# Mutational steps on a minibinder against a Bacteroides nucleotidyltransferase

The binder covered a surface of a Bacteroides cellulosilyticus nucleotidyltransferase made up of a largely hydrophobic helix face, the loop after it, and neighbouring residues from near both ends of the chain. All structures and outcomes here were computed, so the effects on binding are plausible but unmeasured.

Target sequence: MNYNISSDEFDNLLIKELLEKLSRYFEKEKLPFYVIGATARDIIMQKLLQQRSVRHTQDLDIAIAIADWQKFEEISNGIAQMDGFEKSLSQKQRFYYKKVYEIDIIPFGEVAKEDKCIYWPPEEEFKMSVQGFDEALKDFMIVRVDGEFDIRVH

Starting binder, 66 residues: SRFEEAAAFLIRVLRYFGYIAADGEPESVEEDPEGSAVVRTRDGKVFKYDPDDEELYRFLERLMAR

Predicted complex (target, then binder):
Amino acid sequence: MNYNISSDEFDNLLIKELLEKLSRYFEKEKLPFYVIGATARDIIMQKLLQQRSVRHTQDLDIAIAIADWQKFEEISNGIAQMDGFEKSLSQKQRFYYKKVYEIDIIPFGEVAKEDKCIYWPPEEEFKMSVQGFDEALKDFMIVRVDGEFDIRVH
Amino acid sequence: SRFEEAAAFLIRVLRYFGYIAADGEPESVEEDPEGSAVVRTRDGKVFKYDPDDEELYRFLERLMAR
Repeated sequence: MNYNISSDEFDNLLIKELLEKLSRYFEKEKLPFYVIGATARDIIMQKLLQQRSVRHTQDLDIAIAIADWQKFEEISNGIAQMDGFEKSLSQKQRFYYKKVYEIDIIPFGEVAKEDKCIYWPPEEEFKMSVQGFDEALKDFMIVRVDGEFDIRVH
Repeated sequence: SRFEEAAAFLIRVLRYFGYIAADGEPESVEEDPEGSAVVRTRDGKVFKYDPDDEELYRFLERLMAR
């Protein structure tokens, strides 16, 4: 399923730039990513909304399916090397774009334990539920932004 | 009717995504001239269902079925 959206509908000018850079990076790595959470909801609902969005979010949640934590480290380092990106010093899932936009990257799939949680190495004291994330691989909307690039939205 | 079905579906979607509380009601429900539904939430947002977008309908139905 393919949808077209205009970035004019975004209330944050950085989000198109951010999504385009992430799309390019993950295409190069041959690793699909999925826009989830409030940004995904807003994109899905844009077709039904009769007025401009007034949402003032600087958060982006994405999910990636990986088999192990070594793959997450590779991706994390690769993202941190891109211009304008940096890792959070205190939260292992979190990155920042241009010091303002928060990005949470949530791994799922084989990296999760049987309880459908991921446990962040090395101490594994921080856990996060990823129950239901596997459906993202099977049921997502493909959205084209300004006719220029595609994102997967769940 | 087409309007009634569209309104019910749109209200279900709005409750699912939290635009309306799970046990809540919209501010208003109106039929548009083409027979579909226009729903206003209490915070002033206005939503209109496009019945010609069957792909969006099917996707939303699958999401809500989970």

In the starting model, binder V13, F17 and Y19 gathered around M45 of the target helix. The binder's third strand ran along target L48 to Q51, and its second helix reached target M1, I44, D139 to M141 and H154. Each step mutated the working design, meaning the best so far, and was compared with it.

## Step 1: F47L and L60W

Binder F47, on the third strand, packed against target M45, L48 and L49, while L60, on the second helix, only grazed target I44. The double mutant scored below the working design. L47 kept the same partners and W60 packed on I44, but binder F59 lost I44 and binder R62 stopped packing on target D139. The bulky tryptophan may have crowded its neighbours, although the smaller leucine could also have contributed.

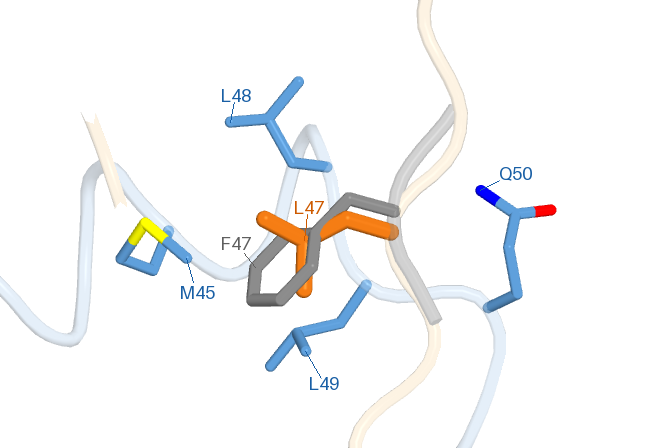
F47L beside target M45, L48, L49 and Q50, with the old side chain in gray, the new one in orange and target residues in blue. Only one of the repeated predictions is pictured each time, with dashes for its possible hydrogen bonds; only those that persist from model to model count as bonds in the text.

## Step 2: F59K

Binder F59, on the second helix, lay among target M1, I44, D139, F140 and M141. With lysine there, the design scored below the working design. K59 retained only M141, and binder Y19 slipped off target R41. A flexible, charged chain was probably a poor substitute for a flat ring in this mostly nonpolar site.

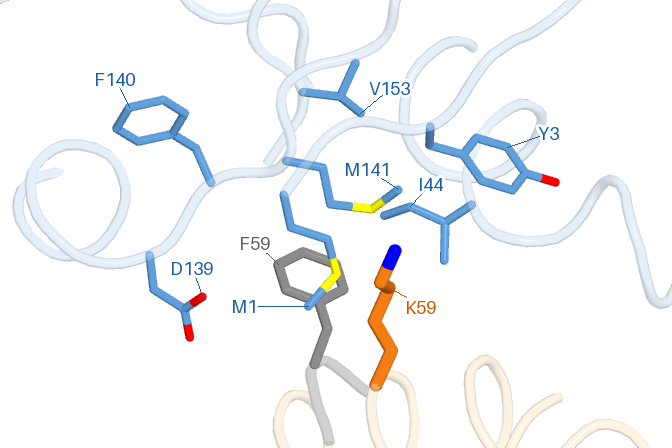
F59K with target M1, I44, D139, F140 and M141.

## Step 3: L63M

Binder L63, near the end of the second helix, rested on target H154. The methionine variant scored about level with the working design and was not kept. M63 held H154 and also reached target I44, but this extra contact brought no evident benefit.

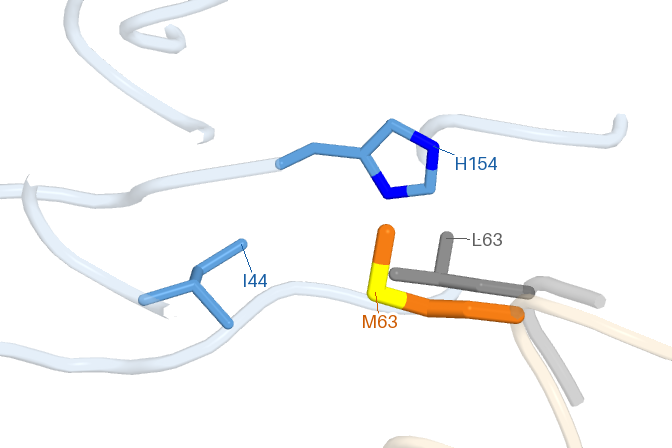
L63M with target I44 and H154.

## Step 4: L60M and L63G

These mutations replaced the binder leucines that brushed target I44 and packed on target H154, respectively. Together they scored below the working design. The complex could not be modelled with confidence, leaving the new contacts unknown. Glycine removes the side chain and tends to destabilize helices, a possible cause that could not be separated from L60M.

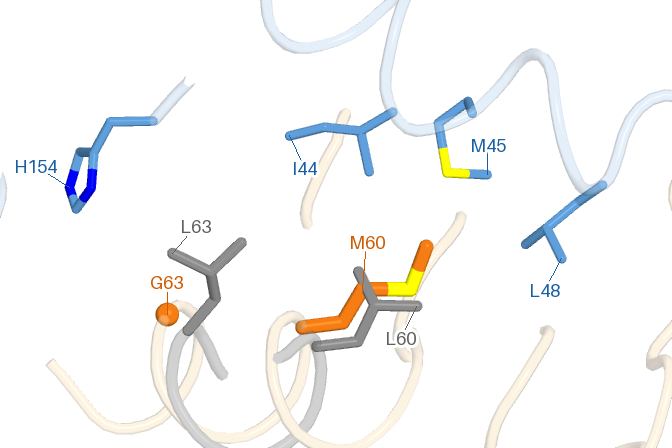
L60M and L63G with target I44, M45, L48 and H154.

## Step 5: F59E and R62M

Binder F59 occupied the site around target I44, F140 and M141, and R62, a helical turn away, formed a salt bridge with target D139. The result scored below the working design, again without a reliable pose. Plausibly, it was costly to place an acid in a nonpolar site near D139 while removing that aspartate's positive partner.

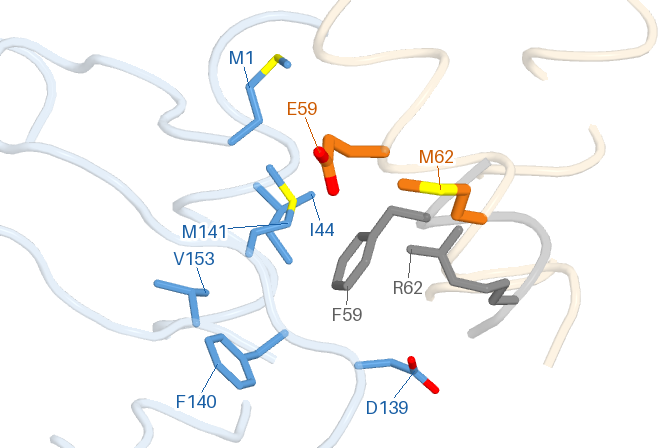
F59E and R62M with target I44, D139, F140 and M141.

## Step 6: L56M and L63R

On the binder's second helix, L56 packed against target L48 and L63 against target H154. This pair scored above the working design and replaced it. M56 packed on target Y3, K47 and M141 and made a backbone hydrogen bond to Y3, while R63 stayed on H154. The longer, more flexible methionine seemed well suited to spanning this part of the surface, but neither mutation was tested alone.

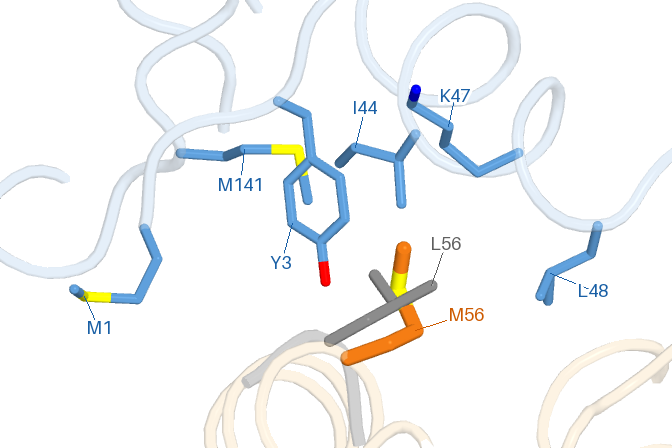
L56M with target Y3, K47, L48 and M141.

## Step 7: Y19W and L60Y

Y19, in a binder loop, packed on target R41 and M45 and was by now hydrogen-bonded to target D42. Binder L60 lightly touched target I44 and L48. The two substitutions scored far below the working design. No trustworthy pose emerged to explain this, though both added bulk and may have kept the binder from seating against the target helix.

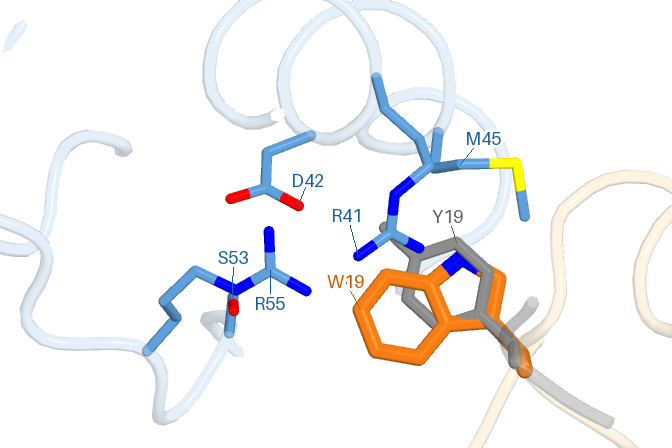
Y19W with target R41, D42 and M45.

## Step 8: K48A and D52E

Binder K48, on the third strand, paired backbone to backbone with target L48 and packed on target Q50. D52, in the following loop, had no lasting target contact. The variant scored on a par with the working design, which stayed in place. A48 preserved both interactions and E52 remained unengaged, while binder V46 lost a backbone hydrogen bond to target Q51. The lysine side chain thus appeared dispensable.

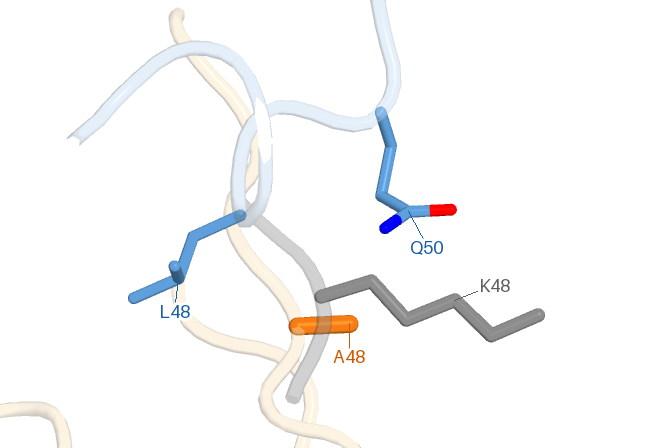
K48A with target L48 and Q50.

## Step 9: Y19Q and A37V

Binder Y19 contacted target R41, D42 and M45, whereas A37, on the second strand, had no steady partner on the target. These mutations scored about the same as the working design and were dropped. Q19 kept only M45, V37 stayed out of contact, and binder V13 lost M45. The tyrosine's other contacts may have mattered little, unless A37V compensated for them.

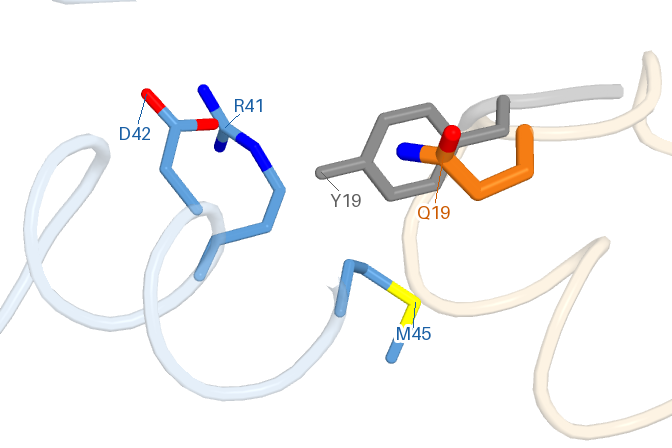
Y19Q with target R41, D42 and M45.

## Step 10: K48F and E55A

Binder K48 lay along target L48 and Q50, and E55, early in the second helix, packed on target M1. The pair scored below the working design. F48 and A55 kept those contacts. Binder V46 lost its hydrogen bond to target Q51, but that had happened without penalty in step 8, so the contacts did not explain the decline.

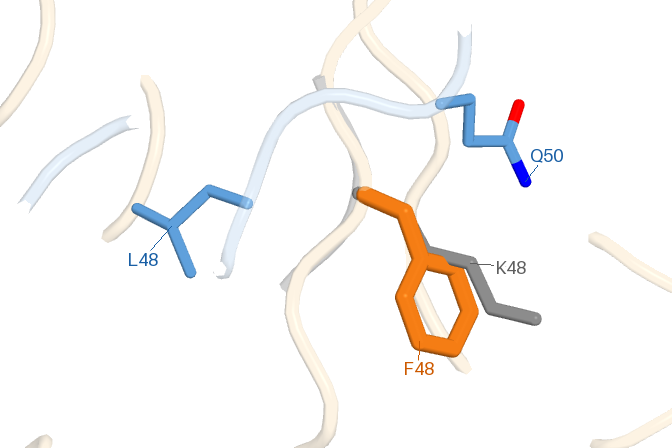
K48F with target L48 and Q50.

## Step 11: E55F

Binder E55 had target M1 as its only partner. Phenylalanine scored above the working design and was carried forward. F55 packed on target M1, Y3 and M141, and binder R63 gained a hydrogen bond to the backbone of target H154. This single mutation accounted for the predicted gain, probably because an aromatic ring covered the tyrosine and methionines better than a carboxylate could.

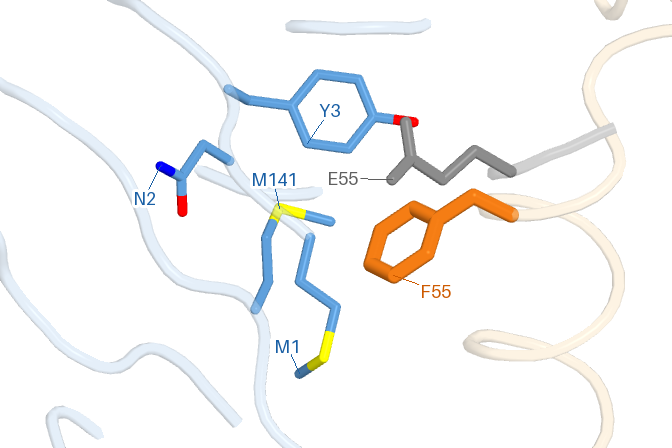
E55F with target M1, N2, Y3 and M141.

## Step 12: F59Y and R62E

Binder F59 packed on target I44, D139, F140 and M141, with R62 salt-bridged to D139 beside it. The combination scored far below the working design. Y59 kept only I44 and M141, and E62 made no stable target contact. Binder M56 also lost target K47, and hydrogen bonds to target Q51 rearranged. An added hydroxyl and a reversed charge together seemed to loosen the hold around D139.

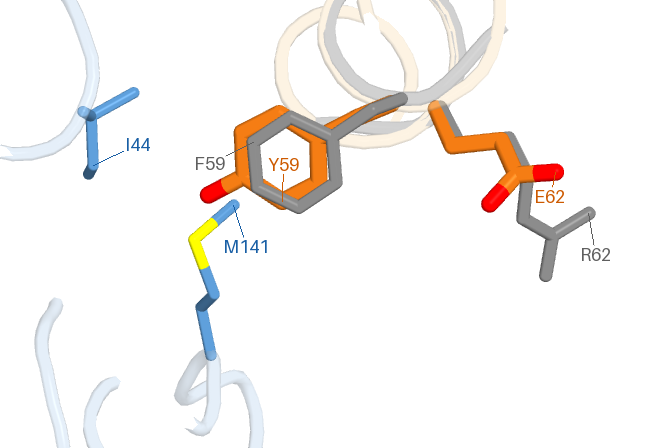
F59Y and R62E with target I44 and M141, the old binder laid onto the new pose.

## Step 13: K45E and F55E

Binder K45, on the third strand, packed on target L49, and F55 covered target M1, Y3 and M141. With glutamate at both positions, the design scored below the working design. E45 shifted to target R52 and S53, E55 touched only M1, and binder R63 lost its hydrogen bond to target H154. Undoing step 11 was a likely cause, and the separate effect of K45E remained unknown.

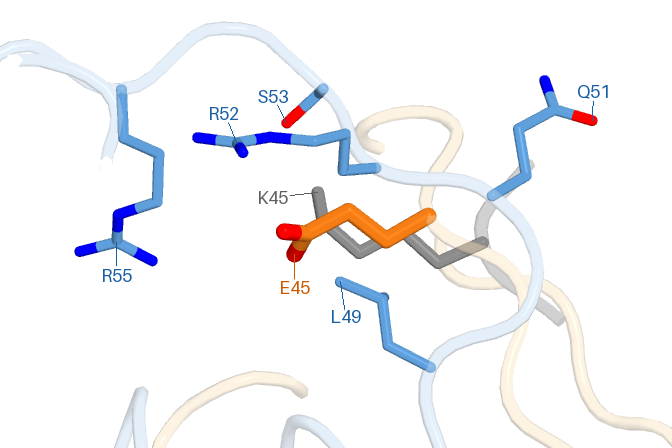
K45E with target L49, Q51, R52 and S53.

## Step 14: I20L and F59Y

Binder I20 sat in a loop without steady target contact, while F59 touched target I44 and D139 to M141. This variant scored below the working design. L20 also stayed clear of the target. As in step 12, Y59 lost D139 and F140, and here binder R63 lost its hydrogen bond to target H154. The repeated pattern suggested that the site accommodated a hydroxyl poorly, although an indirect effect of I20L was possible.

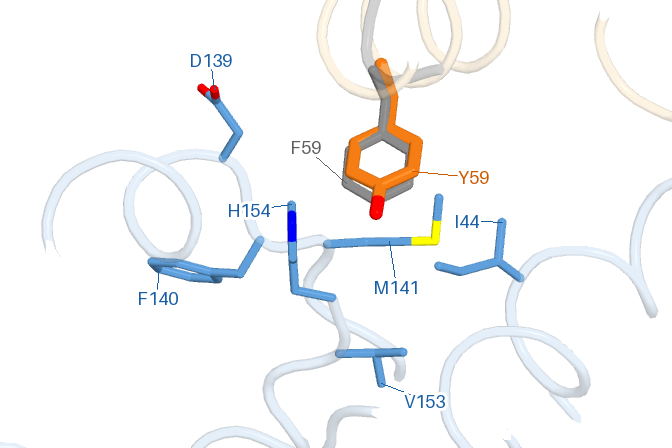
I20L was paired with F59Y, shown here with target I44, D139, F140 and M141.

## Step 15: R62E

Binder R62 both packed against target D139 and formed a salt bridge with it. On its own, the charge reversal scored below the working design. E62 lay close to the like-charged D139, and binder M56 lost target K47. Trading attraction for repulsion was the likely reason, and the larger drop in step 12 suggested that F59Y had added a cost of its own.

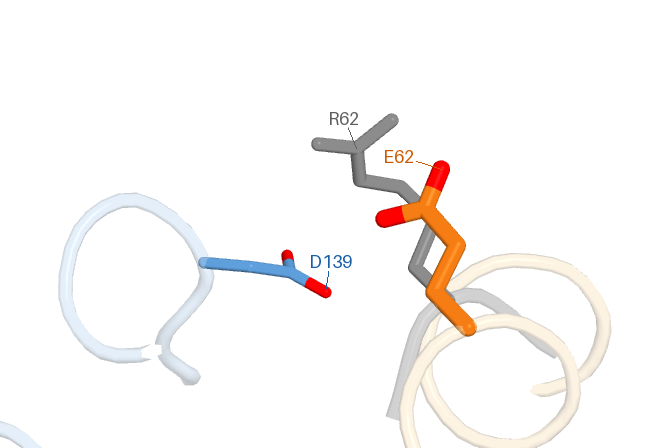
R62E with target D139.

## Step 16: F47Y and K48P

On the binder's third strand, F47 packed on target M45, L48 and L49, and K48 paired with the backbone of target L48 and touched target Q50. The double mutant scored far above the working design and succeeded it. Y47 and P48 only skimmed target L49. Binder G44, K45 and V46 lost contacts with target L49 to Q51, while binder F17 regained target I44, Y49 regained target L48, and D52 formed a hydrogen bond to target Q50.

Proline has no backbone NH to donate, so it may have disrupted the strand pairing and let the binder settle differently on the helix. The contacts did not clearly explain so large a gain, and neither mutation could be credited alone.

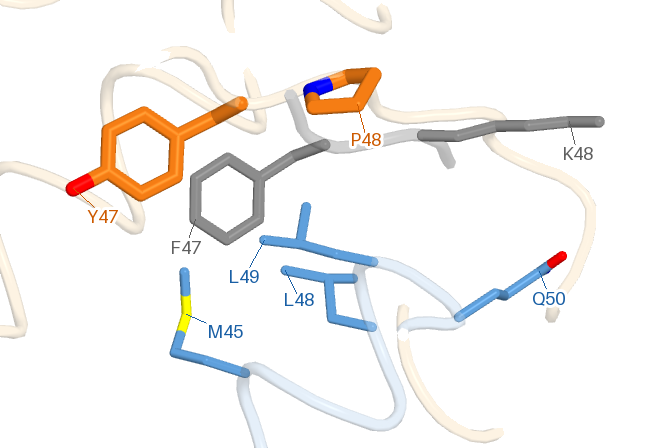
F47Y and K48P with target M45, L48, L49 and Q50.

## The resulting design

The best design, from step 16, carried F47Y, K48P, E55F, L56M and L63R. It scored far above the starting binder, and its interface was predicted with confidence.

Final sequence: SRFEEAAAFLIRVLRYFGYIAADGEPESVEEDPEGSAVVRTRDGKVYPYDPDDEFMYRFLERRMAR

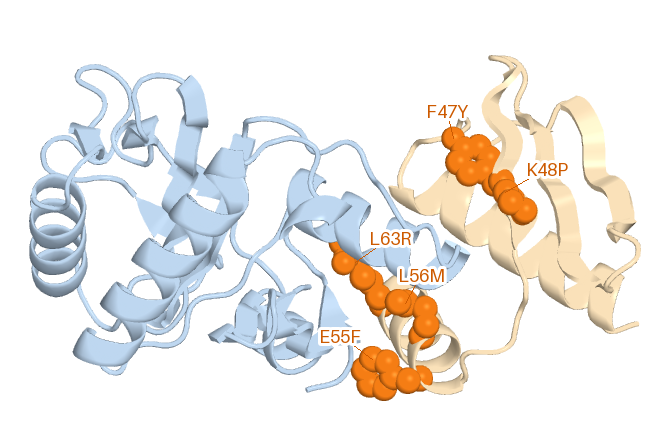
The whole final complex, with the target in pale blue, the binder in pale orange and side chains that differ from the start as orange spheres.

## What the predictions favored at this surface

The predictions favored nonpolar coverage of target Y3, I44, L48 and M141 by the binder's second helix. Phenylalanine suited binder position 55, over Y3 and M141, and position 59, against I44 and D139 to M141, with methionine at 56 and leucine at 60 completing the patch. At its edge, binder R62 supplied a positive charge for target D139, and R63, introduced alongside M56, met target H154.

Binder V13, F17 and Y19 covered target M45, though glutamine at 19 was tolerated together with A37V. Binder Y49 packed on target L48 and L49, and D52 and D53 hydrogen-bonded to target Q50 and Y3, respectively. Y47 and P48 were favored as a pair, even at the expense of strand pairing with the target.

The predictions argued against a charge or a hydroxyl at binder position 59 and against an acid at 55 or 62. Large aromatics at 19 or 60, phenylalanine at 48 and glycine at 63 also appeared only in lower-scoring designs, but always with a second mutation, so the case against them was weaker.